The binder covers a target surface made of a helix, neighbouring strands and a long loop, where aromatic and aliphatic side chains lie among several arginines. The target is a DUF3850 domain-containing protein from Alphaproteobacteria.

Target sequence: MAREHDLKCWDVYWDAISNGEKTFEVRRDDRGFQKGDTLILKRWDRERNNFTRTISDNRPYELRRRIKYVLTGGQFGIEPGYVVLGLGR

Starting minibinder, 89 residues: GPENDTPEEKAEKEKLIAEIKKNLPKMKPADLEEALFQVLVYQDELRKIFKATKGNKKLLKIVLSKVIVSKAKGLSVKKLQFLLEQVQQ

A model of the two together, with the target as the first chain:
Amino acid sequence: MAREHDLKCWDVYWDAISNGEKTFEVRRDDRGFQKGDTLILKRWDRERNNFTRTISDNRPYELRRRIKYVLTGGQFGIEPGYVVLGLGR
Amino acid sequence: GPENDTPEEKAEKEKLIAEIKKNLPKMKPADLEEALFQVLVYQDELRKIFKATKGNKKLLKIVLSKVIVSKAKGLSVKKLQFLLEQVQQ
Repeated sequence: MAREHDLKCWDVYWDAISNGEKTFEVRRDDRGFQKGDTLILKRWDRERNNFTRTISDNRPYELRRRIKYVLTGGQFGIEPGYVVLGLGR
Repeated sequence: GPENDTPEEKAEKEKLIAEIKKNLPKMKPADLEEALFQVLVYQDELRKIFKATKGNKKLLKIVLSKVIVSKAKGLSVKKLQFLLEQVQQ
């Protein structure tokens, strides 16, 4: 069964993912990200050092993105232990 | 922009917007807020809507749904596809 991963995502990157400009995430692979897994990207307001939260029920705004590809670090100048996650629906 | 859309692109956008619109009545206000935030990114307009509806949940859903449809008309096909997935969850 595909896993879901809750991740804090800085507002500037969250906004770019939301509008379709950014289609990837670079993360330390601390949990074994795999193709087919879902990222739940929670918008982090860096200026306020807190999540951007809904008015209606005070939960973090979320984007859900499926991992379509995993590029393992240790190559192309990407630090070993990191991954580049190609994202889609 | 939209004036540069081919007939095929315009038809695809209209189809996607129609599908989005069909899903909105079943959504809770918090889910409508989250969907609208993805197209706005700014909470000031959301706060105005919440203030104007004054805790009337039925009116809030109507207004959020109308604004989502209005804003969706300015979105790319790719962004509309992401929005449709969000409202279908």

At the outset, binder helix 2 lies across target Trp14, Tyr61 and the loop around Ile55. Helix 3 also meets that loop, while helix 5 reaches target Ser18, Arg65 and Arg89. All structures and binding outcomes here are computed, not measured.

## Step 1: p.Gln81Trp

What does p.Gln81Trp mean for binding?

Result: Greatly reduced binding is predicted. Gln81, in binder helix 5, rests against target Arg89; with tryptophan, no reliable complex emerges. The bulky ring may not fit there. The starting design remains the running best.

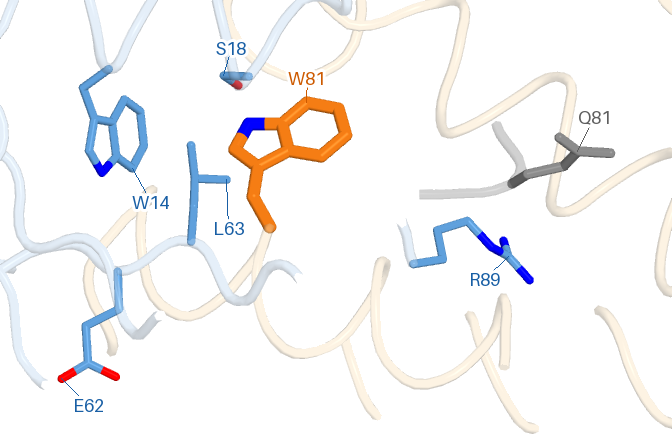
Edit p.Gln81Trp is overlaid on the earlier pose, with the old side chain gray, the new one orange and target residues, including Arg89, blue. The close-ups each come from a single predicted structure, whose polar contacts are dashed; a bond that most other predictions lack is treated as absent in the text.

## Step 2: p.Gln89Asp

Were the binder to carry p.Gln89Asp, how would it fare?

Result: Likely on par with the running best, by prediction. The binder's last residue loses its hydrogen bond to target Arg64, while binder Glu34 gains contact with target Thr54. That bond seems dispensable. The edit is not kept.

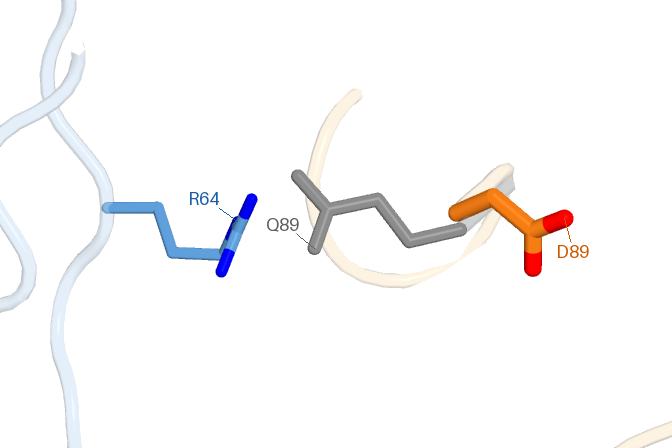
Edit p.Gln89Asp is shown with target Arg64.

## Step 3: p.Glu34Asn, p.Phe37Thr, p.Phe82Met

Is this combination positive, negative or null for affinity?

Result: Strongly negative, as modelled, and it is dropped. In the running best, binder Glu34 forms a salt bridge with target Arg59, Phe37 nestles against target Trp14, Arg43 and Tyr61, and Phe82 meets target Arg65 and Arg89. Without that charge and those rings, the binder cannot be placed reliably, though no single edit can be blamed.

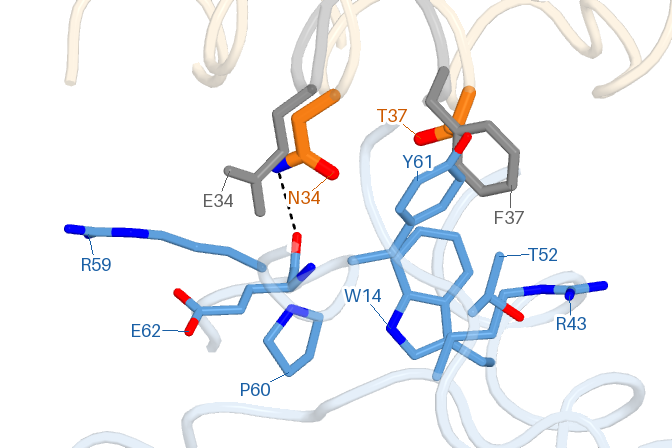
Edits p.Phe37Thr and p.Glu34Asn appear with target Trp14, Arg43, Arg59 and Tyr61.

## Step 4: p.Ser70Ala

After p.Ser70Ala, how well does this binder bind?

Result: About as well as before, the prediction suggests. Neither side chain at this helix 4 position makes lasting contact with the target, which may be why removing the hydroxyl matters little. Serine stays.

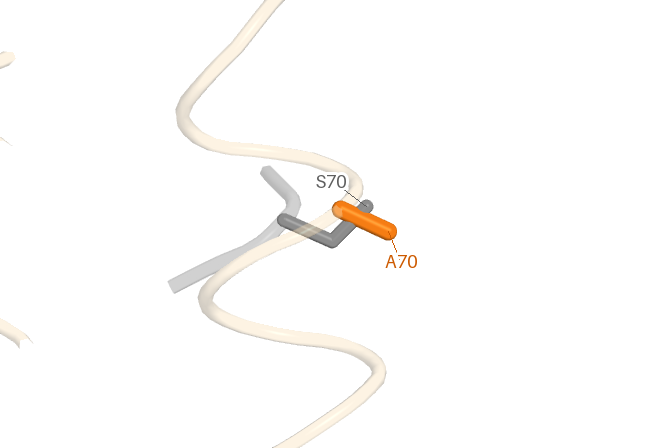
Edit p.Ser70Ala has no target residue near enough to draw.

## Step 5: p.Gln38Asp

Does p.Gln38Asp strengthen, compromise or preserve binding?

Result: Predicted binding is severely compromised. Gln38, in binder helix 2, touches target Leu63 and hydrogen-bonds through its own backbone to target Ser18. The variant has no dependable docking position, perhaps because aspartate is shorter and brings charge beside a hydrophobic side chain. Glutamine stays.

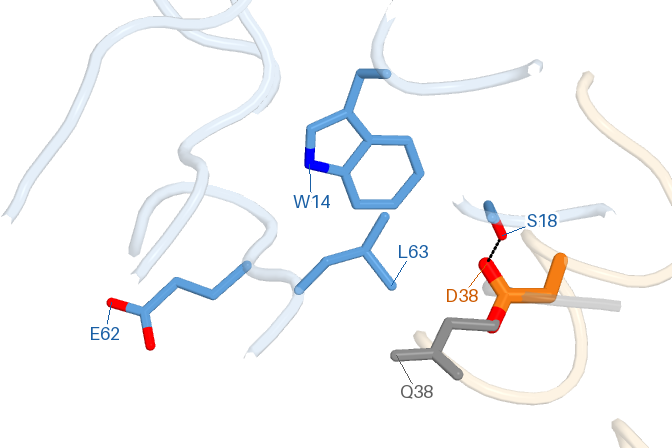
Edit p.Gln38Asp is drawn with target Trp14, Ser18, Glu62 and Leu63.

## Step 6: p.Phe82Met

What is the binding consequence of p.Phe82Met alone?

Result: Reduced binding is expected, so the edit is dropped. This helix 5 side chain leaves target Arg65 and Arg89 for Asn19 and Gly20. Binder Glu34 gains contact with target Thr54, but binder Glu33, Gln38 and Val41 lose packing against target Tyr61, Leu63 and Asp15, respectively. Flexible methionine may unsettle the wider interface by finding different partners.

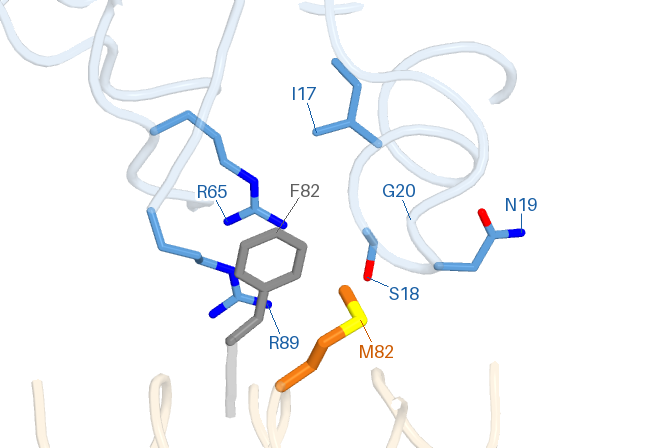
Edit p.Phe82Met appears with target Asn19, Gly20, Arg65 and Arg89.

## Step 7: p.Phe37Leu

How would a binder carrying p.Phe37Leu compare with the running best?

Result: It is predicted to fare worse. No convincing complex forms in the model. Leucine is hydrophobic, but probably cannot replace the broad, flat ring that helix 2 presents to target Trp14, Arg43 and Tyr61. Phenylalanine stays.

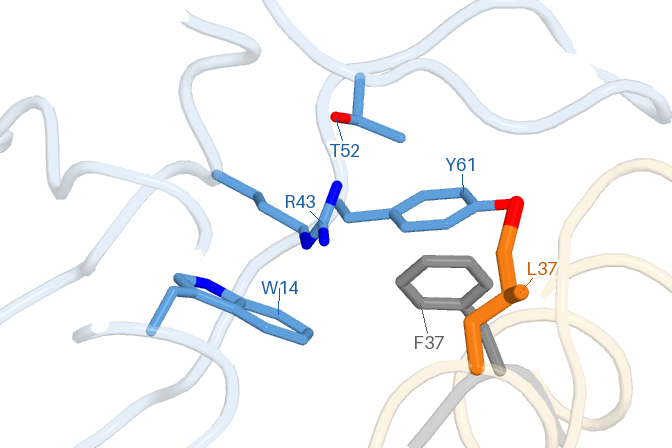
Edit p.Phe37Leu is shown with target Trp14, Arg43, Thr52 and Tyr61.

## Step 8: p.Glu34Ala, p.Phe37Leu, p.Gln38Asp

Do these edits rate as positive, negative or null for affinity?

Result: Strongly negative, by prediction, and none is kept. Helix 2 gives up the side chains that meet target Arg59, Trp14 and Leu63, and its placement becomes uncertain. The edits at binder positions 37 and 38 each hurt alone, so the share due to p.Glu34Ala is unknown.

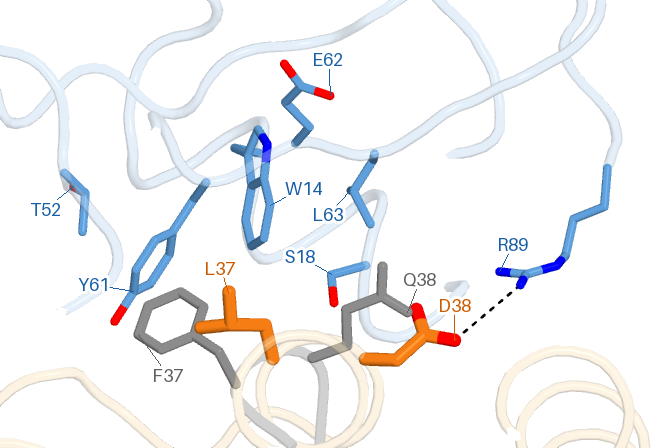
Edits p.Phe37Leu and p.Gln38Asp appear with target Trp14, Ser18, Tyr61 and Leu63.

## Step 9: p.Phe82Pro

How well does the binder bind after p.Phe82Pro?

Result: Probably about as well as before, as modelled. Packing against target Arg65 and Arg89 gives way to a hydrogen bond from the binder backbone to Arg89. Although proline often disrupts helices, it seems tolerated here, so ring loss alone is unlikely to explain the methionine result. The edit is not adopted.

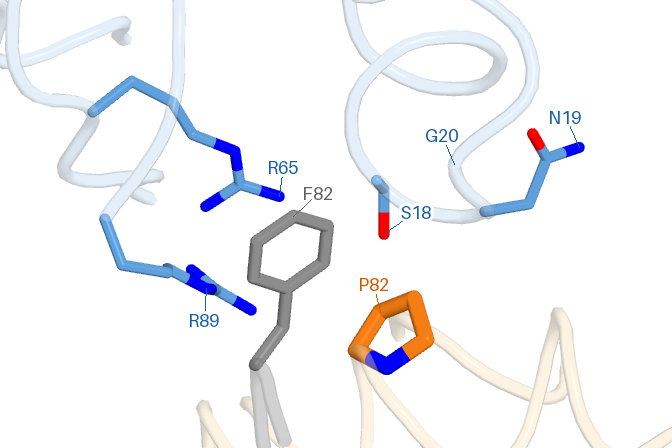
Edit p.Phe82Pro is drawn with target Gly20, Arg65 and Arg89.

## Step 10: p.Glu33Asp, p.Phe37Tyr, p.Phe50Gln

Do these edits leave binding stronger, weaker or intact?

Result: Far weaker, by prediction, and all are dropped. Binder Glu33 normally hydrogen-bonds to target Ser56 and Tyr61 and to the backbone of Ile55 and Ser56, while Phe50, in helix 3, covers those same loop residues. The variant yields no trustworthy arrangement. A shorter acid at 33, an added hydroxyl at 37 or a polar side chain at 50 could each contribute.

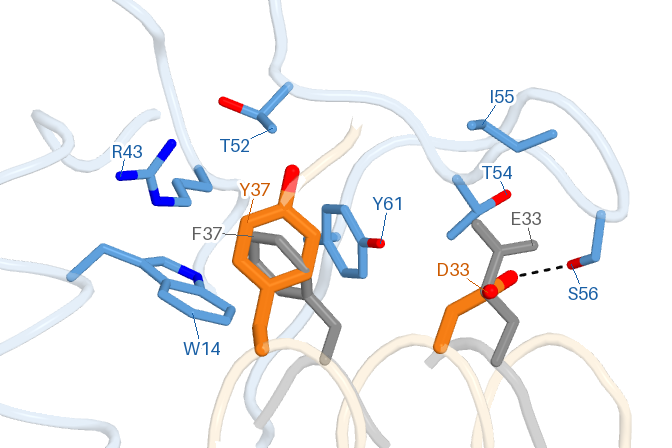
Edits p.Glu33Asp and p.Phe37Tyr appear with target Trp14, Ile55, Ser56 and Tyr61.

## Step 11: p.Glu85Asp

What does p.Glu85Asp do to binding?

Result: Greatly enhanced binding is predicted. Glu85, in binder helix 5, simply lies against target Arg89, whereas aspartate forms a salt bridge with it. The charge is unchanged, so the shorter side chain probably positions its carboxylate better against the arginine. This variant becomes the running best.

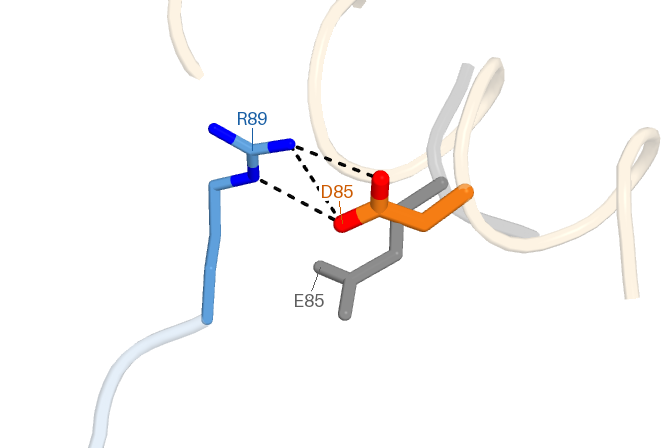
Edit p.Glu85Asp is shown with target Arg89.

## Step 12: p.Glu34Val

Were the binder to carry p.Glu34Val, how would it compare?

Result: It is expected to fare far worse than the running best. Binder Glu34 pairs with target Arg59 and hydrogen-bonds to the backbone of target Glu62, despite the nearby like charge. Valine only touches target Tyr61. New contacts appear elsewhere, but binder Asp31 loses target Arg59 and binder Glu33 loses target Tyr61. Hydrophobic packing seems a poor substitute for this polar network, and glutamate stays.

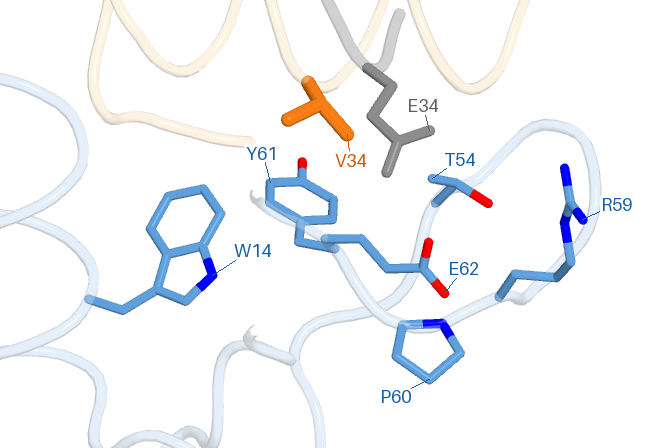
Edit p.Glu34Val appears with target Arg59, Tyr61 and Glu62.

## Step 13: p.Lys78Arg

Is p.Lys78Arg positive, negative or null for affinity?

Result: Negative, as computed, so it is set aside. Lys78, in binder helix 5, grazes target Thr23, while arginine finds no stable partner. Binder Gln89 gains contact with target Arg64, but the backbone of binder Gln38 loses its hydrogen bond to target Ser18. The cost may therefore be indirect.

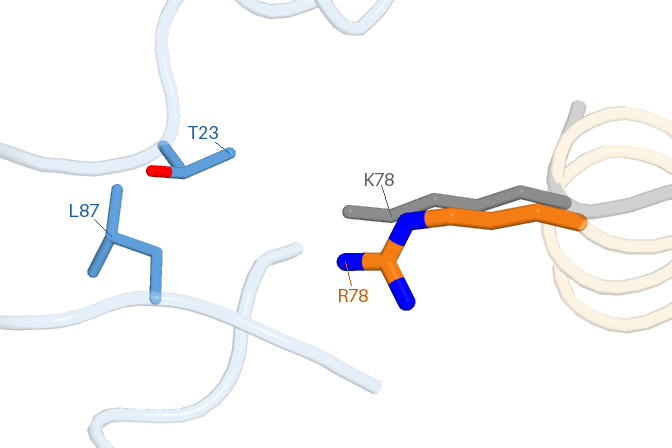
Edit p.Lys78Arg is drawn with target Thr23 and Leu87.

## Step 14: p.Phe37Ala

After p.Phe37Ala, how well does this binder bind?

Result: Less well than before, the prediction suggests. Alanine still meets target Trp14 and Tyr61 but misses Arg43. Binder Glu33 also loses its hold on target Tyr61, and contacts gained elsewhere apparently do not compensate. As with leucine, this points to a need for the full ring, which stays.

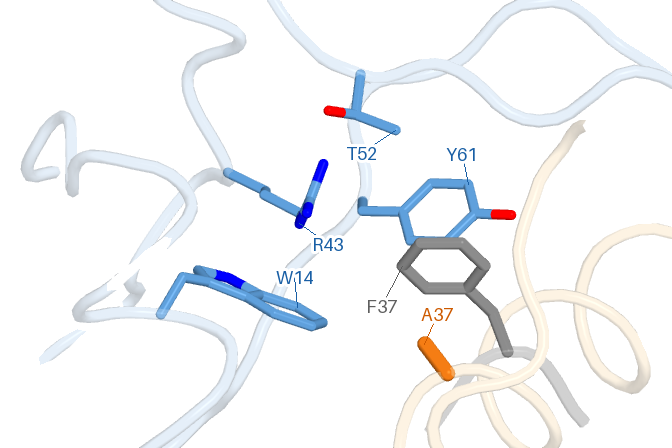
Edit p.Phe37Ala appears with target Trp14, Arg43, Thr52 and Tyr61.

## Step 15: p.Glu33Ser, p.Glu34Ile, p.Phe37Met

Does this set preserve, compromise or strengthen binding?

Result: Modelled binding is badly compromised, and the set is dropped. Helix 2 loses the acids that engage target Ser56 and Arg59, along with the ring against target Trp14. No clear binding arrangement remains, and the individual effects cannot be separated.

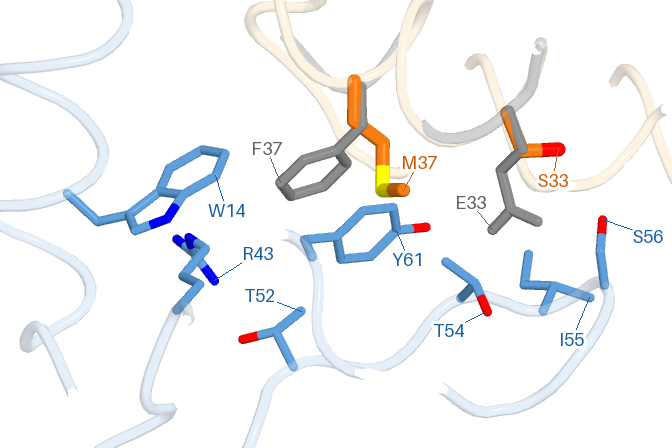
Edits p.Phe37Met and p.Glu33Ser are overlaid on the earlier pose with target Trp14, Ile55, Ser56 and Tyr61.

## Step 16: p.Pro29Val

What is the consequence of p.Pro29Val for binding?

Result: Enhanced binding is predicted. Both side chains at this helix 2 position only brush target Ser56, and binder Asp31 loses its salt bridge to target Arg59, so the contacts do not explain the gain. The edit joins p.Glu85Asp in the running best.

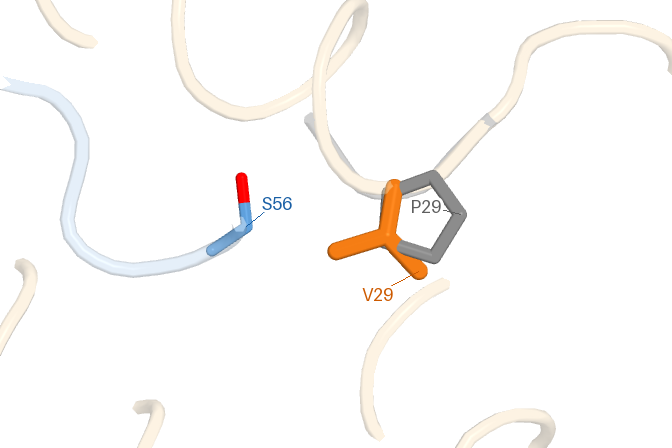
Edit p.Pro29Val is shown with target Ser56.

## Step 17: p.Val39Thr, p.Lys78Arg, p.Gln86Tyr

With these edits together, how would the binder fare?

Result: Likely better than the running best, by prediction, and all are kept. Thr39, in helix 2, makes no lasting target contact, like the valine before it. In helix 5, Arg78 skims target Gly20, Thr23 and Leu87, and Tyr86 grazes target Arg59, where glutamine had no regular partner.

Binder Ala30 regains contact with target Asp57 and Arg59, and binder Asp31 recovers its salt bridge, while binder Val41 and Lys79 lose packing against target Asp15 and Asn19. Better seating on the target loop may explain the gain. No edit can take sole credit, and p.Lys78Arg alone is unfavorable in step 13.

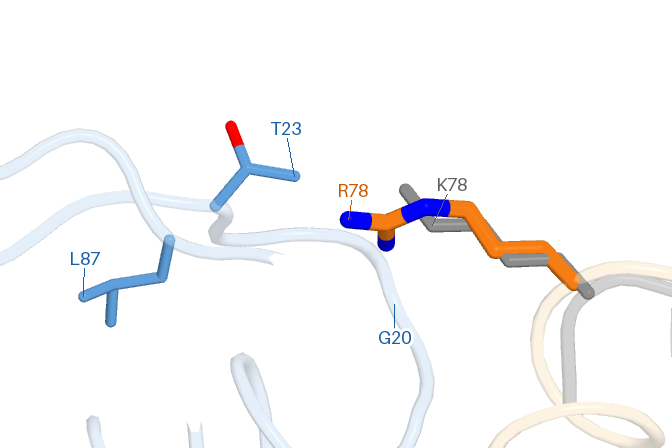
Edit p.Lys78Arg appears with target Gly20, Thr23 and Leu87.

## The final design and its interface

The overall best carries p.Pro29Val, p.Val39Thr, p.Lys78Arg, p.Glu85Asp and p.Gln86Tyr. It is predicted to bind far better than the start, with a confidently modelled interface.

Final sequence: GPENDTPEEKAEKEKLIAEIKKNLPKMKVADLEEALFQTLVYQDELRKIFKATKGNKKLLKIVLSKVIVSKAKGLSVRKLQFLLDYVQQ

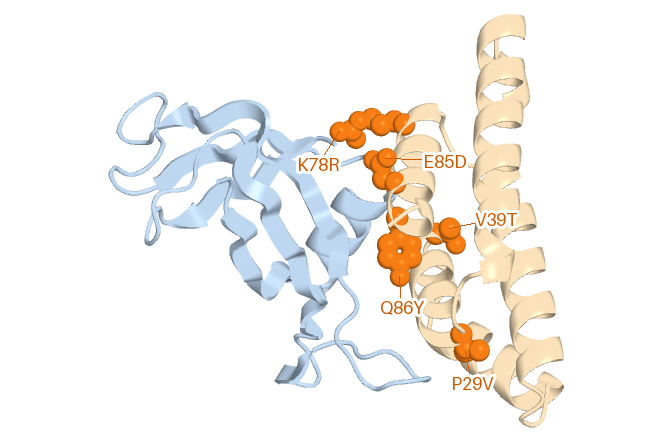
The whole final complex shows the target in pale blue, the binder in pale orange and the side chains that differ from the start as orange spheres.

The predictions favor an interface centred on binder helix 2: phenylalanine at 37 against target Trp14, Arg43 and Tyr61, glutamate at 34 paired with target Arg59, and glutamine at 38 beside target Leu63. Binder Glu33 and Phe50 hold the target loop around Ile55, though neither is tested alone. On helix 5, the favored partner for target Arg89 is a short acid, Asp85. Valine is preferred to proline at binder position 29, while Thr39, Arg78 and Tyr86 are supported only as a group.

Binder positions 70 and 89 tolerate the edits tried, and 82 accepts proline. The predictions argue against tryptophan at 81, methionine at 82, aspartate at 38, a smaller aliphatic side chain at 37, and trading the acid at 34 for a hydrophobic residue.